Redesigning a minibinder for a DUF3077 protein

The target is a DUF3077 domain-containing protein from Pseudomonadaceae.

Target sequence: MANADDTTPPTPRPAGPRFIPLATTSQHSYFAPDAALFLRADAPDEALYDAAEDRMSAALDMLAVLERVDQDDAAIPNVFLICRALLLLISDAQSLYQAEHDRRRRRA

Starting binder sequence: MKKLIKKLKKLAKKLTPDNIDIKIFIEILKIIVELAKNPAAPDEVRSILKEIANILKEKRKKQ

The two are predicted to dock like this:
């Protein structure tokens, strides 16, 4: 009985981009297969840091605006709706800073 | 860093879904911003972010 495996050696496949779940509380689960947000595994460290800085900068700008809201202002309920967006930005920034730091530790 | 984490935990205890003081919430976020840039205690920061997100989620359910 002939075995066809001898005629079909394993072909190395080019590695496509690998993706790592982003450990952010902005998603319900960051364990595969349940994660929806991922980092590209080979993204440059500077790209991770820049993405974190952009999100943090936007969050800080929004916090500065919210800090000026008078607590007696009729717009206070809308402020809590905006705070959901702030949490998403801060959570994602935190995970990106952490991912950049952890990658540097593994290479050191 | 230990001082900031203690302050964060103390402030987070004051938040409930029925009574969210916006000034306390903003102070918590400012501390989280400082801690997020320093990866010394990432699990504690992530845990508090999850707790705050749950408080806001519960507030929406009651409305």
């Amino acid at each position: 009985m002939a075995n066809a495996d001898d005629t079909t050696p394993p072909t190395p496949r080019p590695a496509g981009p690998r993706f790592i779940p982003l450990a952010t509380t902005s998603q319900h689960s960051y364990f595969a297969p349940d994660a929806a947000l991922f980092l590209r595994a080979d993204a440059p460290d500077e790209a991770l840091y820049d993405a974190a800085e952009d999100r943090m900068s936007a969050a800080l700008d929004m916090l500065a605006v919210l800090e000026r809201v008078d607590q007696d202002d009729a717009a206070i309920p809308n402020v809590f709706l905006i705070c959901r967006a702030l949490l998403l930005l801060i959570s994602d920034a935190q995970s990106l800073y952490q991912a950049e730091h952890d990658r540097r530790r593994r290479r050191a | 860093m230990k001082k900031l984490i203690k302050k964060l935990k103390k402030l987070a205890k004051k938040l409930t879904p029925d009574n969210i003081d916006i000034k306390i919430f903003i102070e918590i976020l400012k501390i989280i911003v400082e801690l997020a840039k320093n990866p010394a205690a990432p699990d504690e920061v992530r845990s508090i972010l999850k707790e705050i997100a749950n408080i806001l989620k519960e507030k929406r359910k009651k409305q």

All structures here are computed, and the effect of each substitution is inferred from those predictions rather than measured.

Trial 1. Problem: What does D21Q+K23I+R46F do to the starting binder? Solution: Predicted affinity is far lower, so the starting design remains the baseline. The binder's Asp21 and Lys23 have no steady target contacts, but its Arg46 hydrogen-bonds to the backbone of target Ala23 and rests against Thr25. Phenylalanine cannot make that bond. This is a plausible cause, though the variant has no reliable pose and three residues change together.

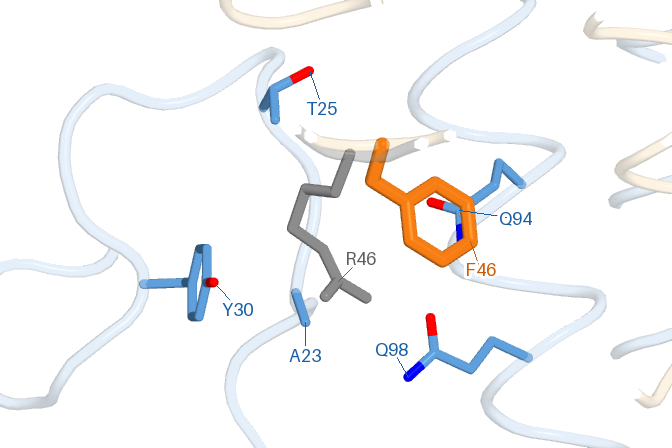
R46F, laid onto the earlier design's pose near target Ala23, Thr25 and Tyr30, with the old side chain gray, the new one orange and target residues blue. Throughout, dashed lines are the polar contacts of just the one model drawn; the text goes by what most predictions agree on, which may be fewer bonds.

Trial 2. Problem: How does A36V, in the binder's second helix, fare? Solution: It is computed to be strongly favorable and becomes the baseline. Ala36 lies against target Gln94, while valine also reaches Met56 and Tyr97. Its two extra methyl groups probably fill space that alanine leaves empty. Elsewhere, binder Ile20 and Ile22 gain backbone hydrogen bonds to target Gln71.

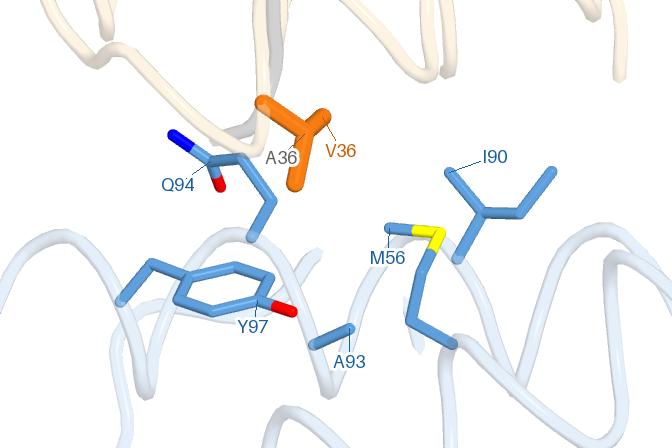
A36V beside target Met56, Gln94 and Tyr97.

Trial 3. Problem: What happens with I22V+I26F+L49F? Solution: The combination is expected to reduce affinity sharply and is dropped. In the baseline, binder Ile22 sits against target Gln71, Ile76 and Phe80, Ile26 against Leu66 and Glu67, and Leu49 against Ile90 and Ser91. Shortening one side chain and enlarging two may spoil the fit, but no dependable complex emerges to show where.

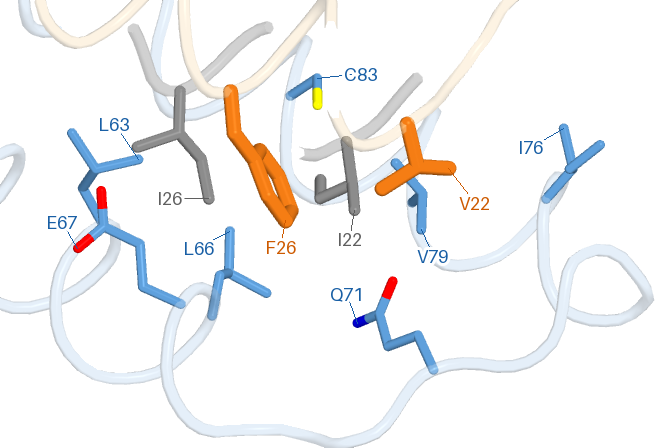
I22V and I26F near target Leu66, Glu67, Gln71 and Ile76.

Trial 4. Problem: What is the effect of V36L, which adds one carbon? Solution: It is predicted to be very harmful, and Val36 stays. Leucine keeps the contact with target Gln94 but loses Met56 and Tyr97, and binder Arg46 loses its bond to target Ala23. Leucine branches farther from the backbone than valine, so this site seems to select for shape as well as hydrophobicity.

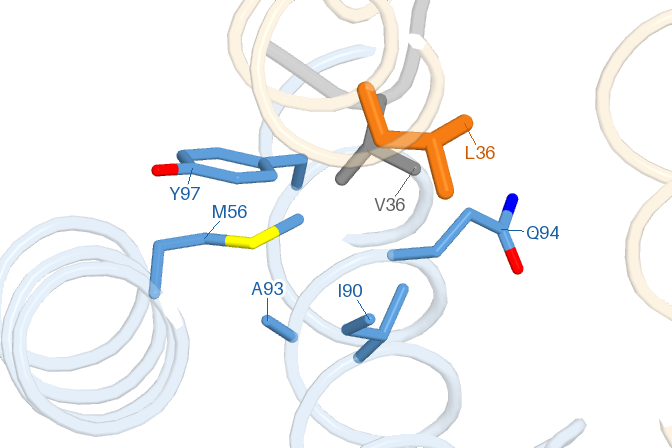
V36L with target Met56, Gln94 and Tyr97.

Trial 5. Problem: How does K37N+L49H+Q63A compare with the baseline? Solution: Predicted affinity falls a long way, and none of the three is kept. Binder Lys37 only grazes target Met56, Gln63 rests on Pro77, and Leu49 covers Ile90 and Ser91. A polar histidine may suit that partly hydrophobic patch poorly, but the variant's placement is too uncertain to confirm this.

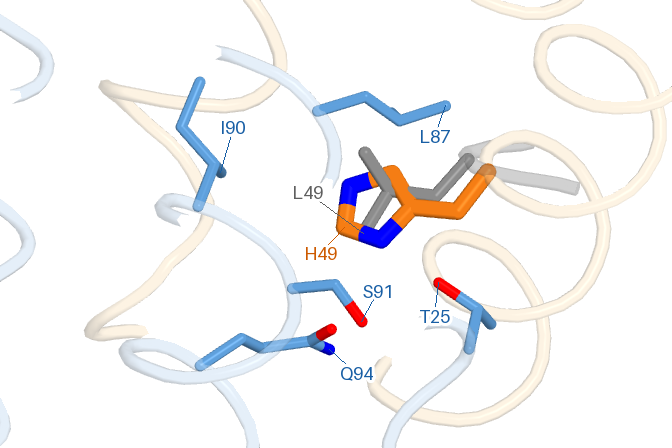
L49H near target Leu87, Ile90 and Ser91.

Trial 6. Problem: What follows from K59E, a charge reversal in the binder's third helix? Solution: The substitution is computed to be highly unfavorable and is set aside. Both lysine and glutamate lie against target Phe80, so the local contact does not explain the result. Lysine's longer, positively charged side chain may be a better neighbor for an aromatic ring. Farther off, both backbone bonds to target Gln71 disappear.

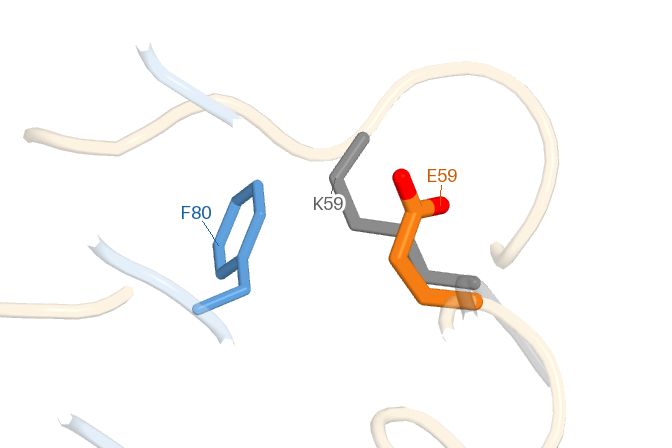
K59E next to target Phe80.

Trial 7. Problem: What does I32L+K37S change? Solution: The pair is expected to reduce affinity greatly, leaving the baseline in place. Binder residue 32 stays at the fringe, brushing target Ile90 and now Leu87 too. Ser37 meets target Tyr97, whereas Lys37 skims Met56. These small shifts hardly account for the outcome, although binder Ile26 also leaves target Leu66 and the Gln71 bonds are lost.

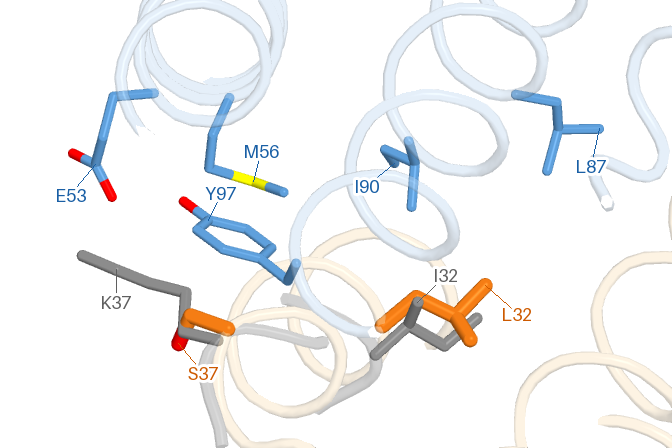
K37S and I32L with target Met56, Leu87, Ile90 and Tyr97.

Trial 8. Problem: How does the binder respond to V36A+K50R? Solution: Predicted affinity is lower, and the pair is discarded. Alanine retains target Gln94 but gives up Met56 and Tyr97. Binder Arg50 makes only glancing contact with target Thr25 and Tyr30, where lysine has no steady partner. Since trial 2 isolates the difference between alanine and valine, position 36 is the likelier cause.

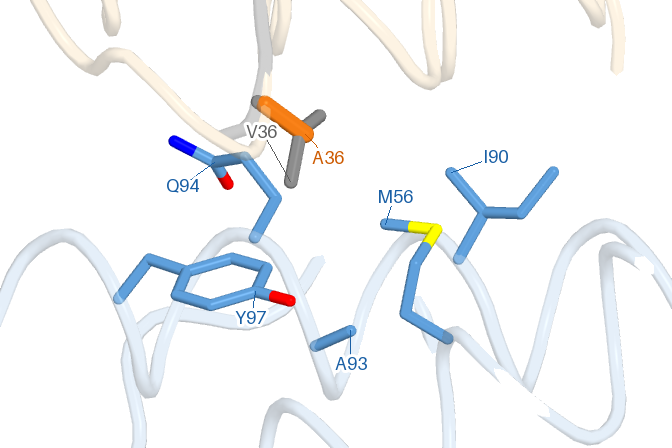
V36A among target Met56, Gln94 and Tyr97.

Trial 9. Problem: What does I22T do in the binder's second helix? Solution: It is predicted to be severely harmful, so Ile22 remains. Isoleucine nestles against target Gln71, Ile76 and Phe80, with a backbone bond to Gln71. Threonine trades all of these for Val79. Being smaller and carrying a hydroxyl, it probably covers this largely nonpolar patch less well.

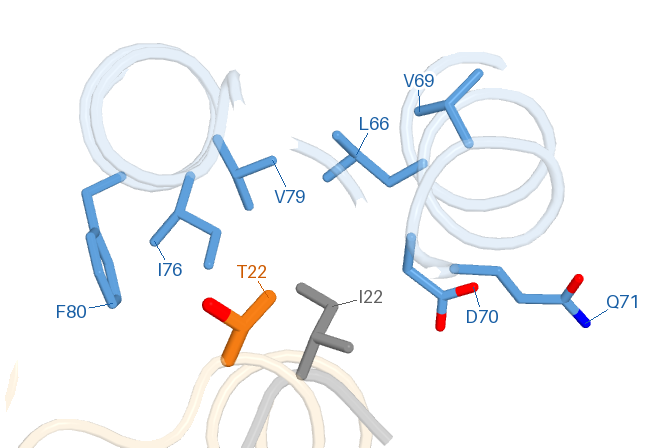
I22T near target Gln71, Ile76, Val79 and Phe80.

Trial 10. Problem: What comes of L29Y+R46E+L56T? Solution: The set is computed to be very unfavorable and is not carried forward. Binder Tyr29 keeps leucine's contacts with target Leu63 and Leu86, adds Cys83 and Ile90, and hydrogen-bonds to the Cys83 backbone. However, Glu46 loses the bond to target Ala23, and Thr56 scarcely reaches Phe80, where Leu56 spans Phe80, Cys83, Arg84 and Leu87. Those losses may outweigh anything tyrosine offers.

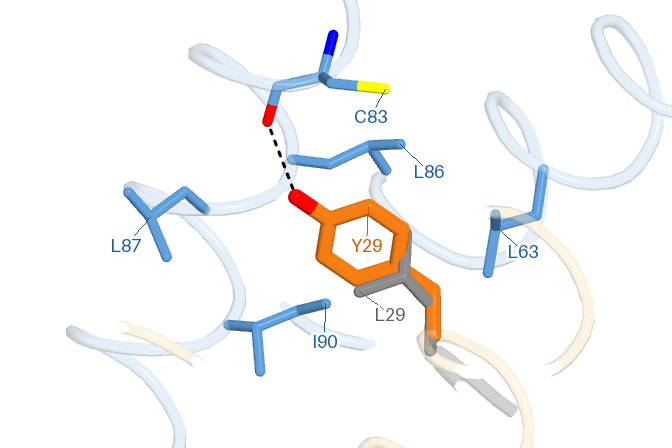
L29Y with target Leu63, Cys83, Leu86 and Ile90.

Trial 11. Problem: Where does K23M+R46F+L56M leave the design? Solution: Predicted affinity is much lower, and the baseline stands. Binder Lys23 has no steady contact to lose, but the other substitutions remove Arg46's hydrogen-bonding group and put a more flexible chain in Leu56's site by target Phe80 and Cys83. As in trial 1, which shares R46F, no trustworthy pose results, though neither trial isolates that substitution.

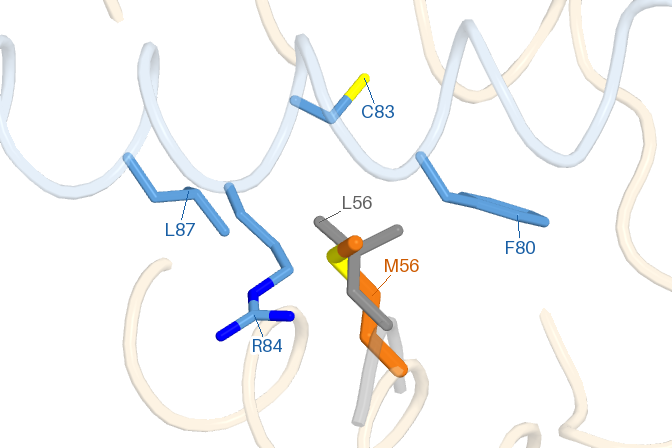
L56M beside target Phe80, Cys83, Arg84 and Leu87.

Trial 12. Problem: How does I22L+K57D perform? Solution: The pair is expected to enhance affinity and becomes the baseline. Binder Leu22 keeps target Gln71 and Phe80, along with the backbone bond, and exchanges Ile76 for Val69 and Val79. Asp57 just reaches target Arg84, where Lys57 has no steady partner. Binder Phe25 also moves from target Phe80 to Leu87. Better nonpolar packing, a complementary charge or both could be responsible.

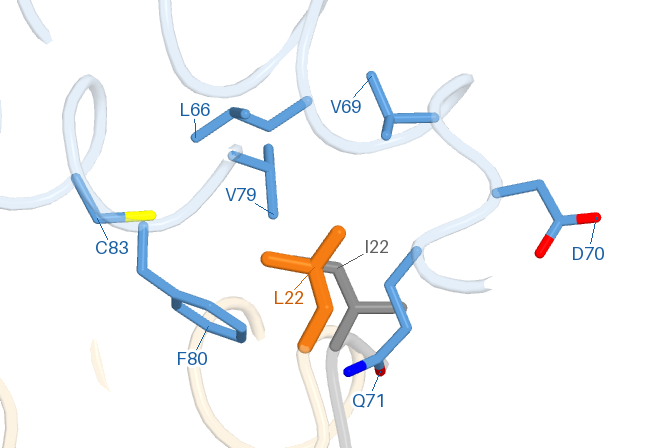
I22L with target Val69, Gln71, Val79 and Phe80.

Trial 13. Problem: What is the result of K23R+R46H+L49K? Solution: It is predicted to be strongly harmful and is dropped. Binder Arg23 only brushes target Asp70. His46 keeps target Thr25 but loses Tyr30 and the Ala23 bond, perhaps for lack of reach. Lys49 leaves target Ser91 for Leu87 and hydrogen-bonds to Gln94, yet this brings a charge beside a hydrophobic residue, which may be costly.

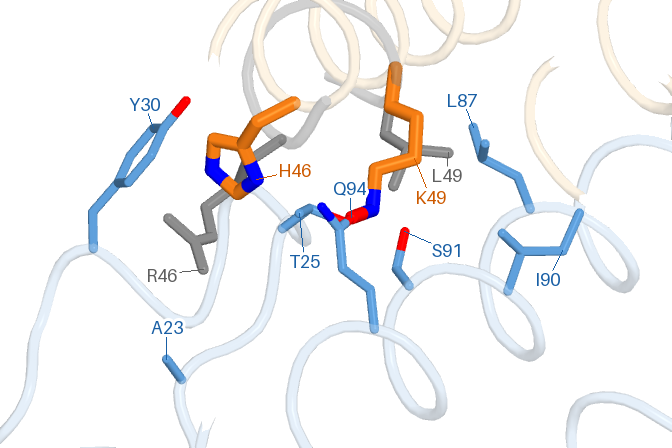
L49K and R46H near target Ala23, Thr25, Leu87 and Gln94.

Trial 14. Problem: What happens when R46I+R60A replaces two binder arginines? Solution: Predicted affinity drops steeply, so both arginines stay. Ile46 settles against target Gln94, abandoning Ala23, Thr25 and Tyr30. Ala60 removes a positive charge close to target Arg84 but also loses the packing on Leu81. Any relief from repulsion seems too small to cover the lost contacts.

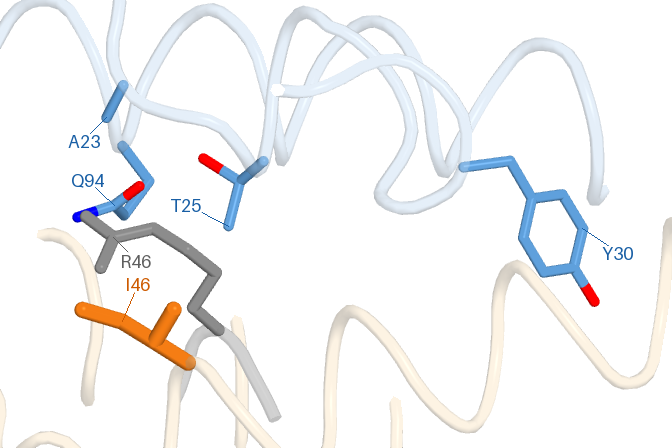
R46I with target Ala23, Thr25, Tyr30 and Gln94.

Trial 15. Problem: What does V36L+R46L do to the current baseline? Solution: Together they are computed to be highly unfavorable, and neither is kept. Both binder leucines lie against target Gln94. Position 36 loses target Met56 and Tyr97, and position 46 loses Ala23, Thr25 and Tyr30. V36L alone is predicted to be very harmful in trial 4, so the share belonging to R46L is uncertain.

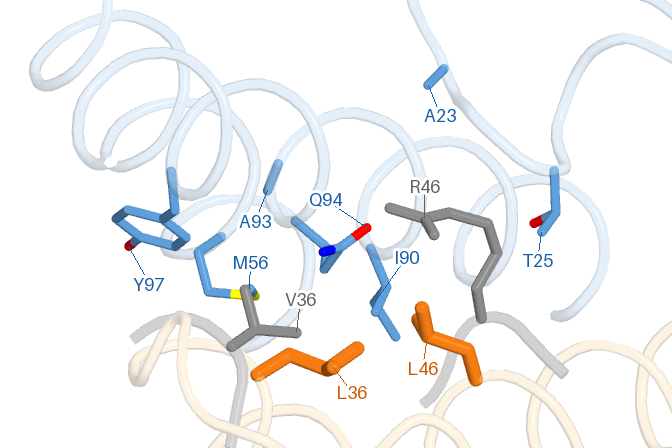
V36L and R46L near target Ala23, Thr25, Met56, Gln94 and Tyr97.

Trial 16. Problem: How does Q63H, at the binder's C-terminus, fare? Solution: It is expected to reduce affinity, and Gln63 is retained. Glutamine lightly touches target Asn78, while histidine finds no steady partner. The backbone bonds to target Gln71 vanish too, but the contacts do not reveal how so peripheral a substitution would cause that.

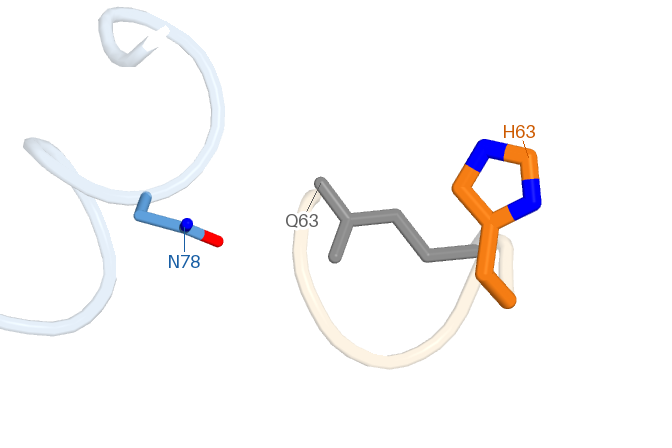
Q63H near target Asn78.

Trial 17. Problem: What does P42E+L49I+A53Y do along the binder's third helix? Solution: The combination is predicted to be helpful and becomes the baseline. Like proline, Glu42 makes a backbone bond to target Gln94 and rests on Gln98. Ile49 keeps target Ser91 and adds Leu87. Whereas Ala53 merely grazes Leu87, Tyr53 lies against target Thr25, Arg84, Leu87 and Leu88 and hydrogen-bonds to Arg84. A large ring with a polar tip suits such a mixed surface, though tyrosine is never tested alone. Binder Val36 and Lys37 also gain backbone bonds to target Gln98.

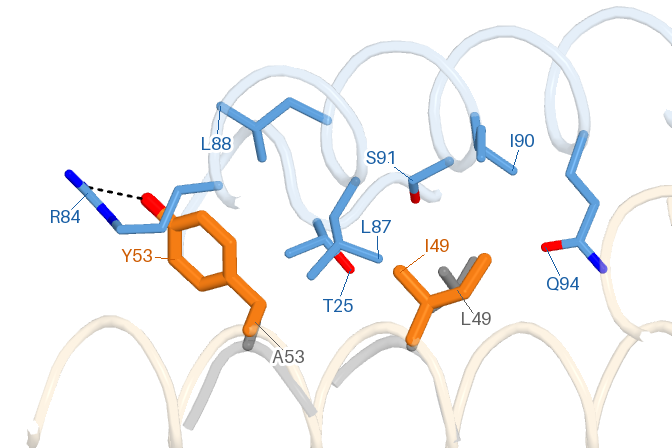
L49I and A53Y with target Thr25, Arg84, Leu87, Leu88 and Ser91.

The best design overall comes from trial 17 and carries I22L+A36V+P42E+L49I+A53Y+K57D. Its interface is modelled with confidence, and its predicted affinity is far higher than that of the starting binder.

Final binder sequence: MKKLIKKLKKLAKKLTPDNIDLKIFIEILKIIVELVKNPAAEDEVRSIIKEIYNILDEKRKKQ

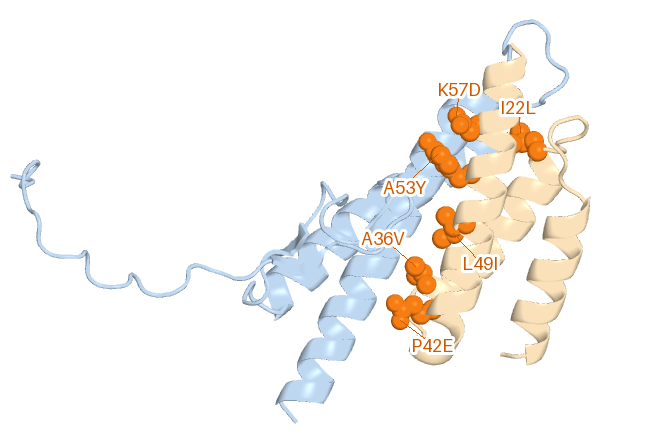
The final complex, with the target pale blue, the binder pale orange and side chains that differ from the start as orange spheres.

So what does this target want? The predictions favor a hydrophobic face built from two binder helices. On the second helix, Leu22 covers target Val69, Val79 and Phe80, while Phe25, Ile26, Leu29 and Val33 meet the surface around target Leu60, Leu63, Leu66, Cys83 and Leu87. Position 36 gives the clearest preference: compact, branched valine against target Met56, Gln94 and Tyr97. On the third helix, the favored design places aliphatic side chains at 49, 52 and 56 and tyrosine at 53, around target Cys83, Arg84, Leu87 and Ser91.

Polar contacts border this face. Binder Lys30, Lys37 and Asp57 form modelled salt bridges with target Glu67, Glu53 and Arg84, respectively, and the binder's backbone bonds to target Gln71, Gln94 and Gln98. Arg46, which reaches the backbone of target Ala23, looks worth keeping: every variant replacing it has much lower predicted affinity, although each carries other substitutions.

The predictions argue against threonine at binder position 22, alanine or leucine at 36, glutamate at 59 and histidine at 63. More tentatively, since the evidence comes from combinations, they disfavor polar or aromatic residues at 49 and replacing Leu56.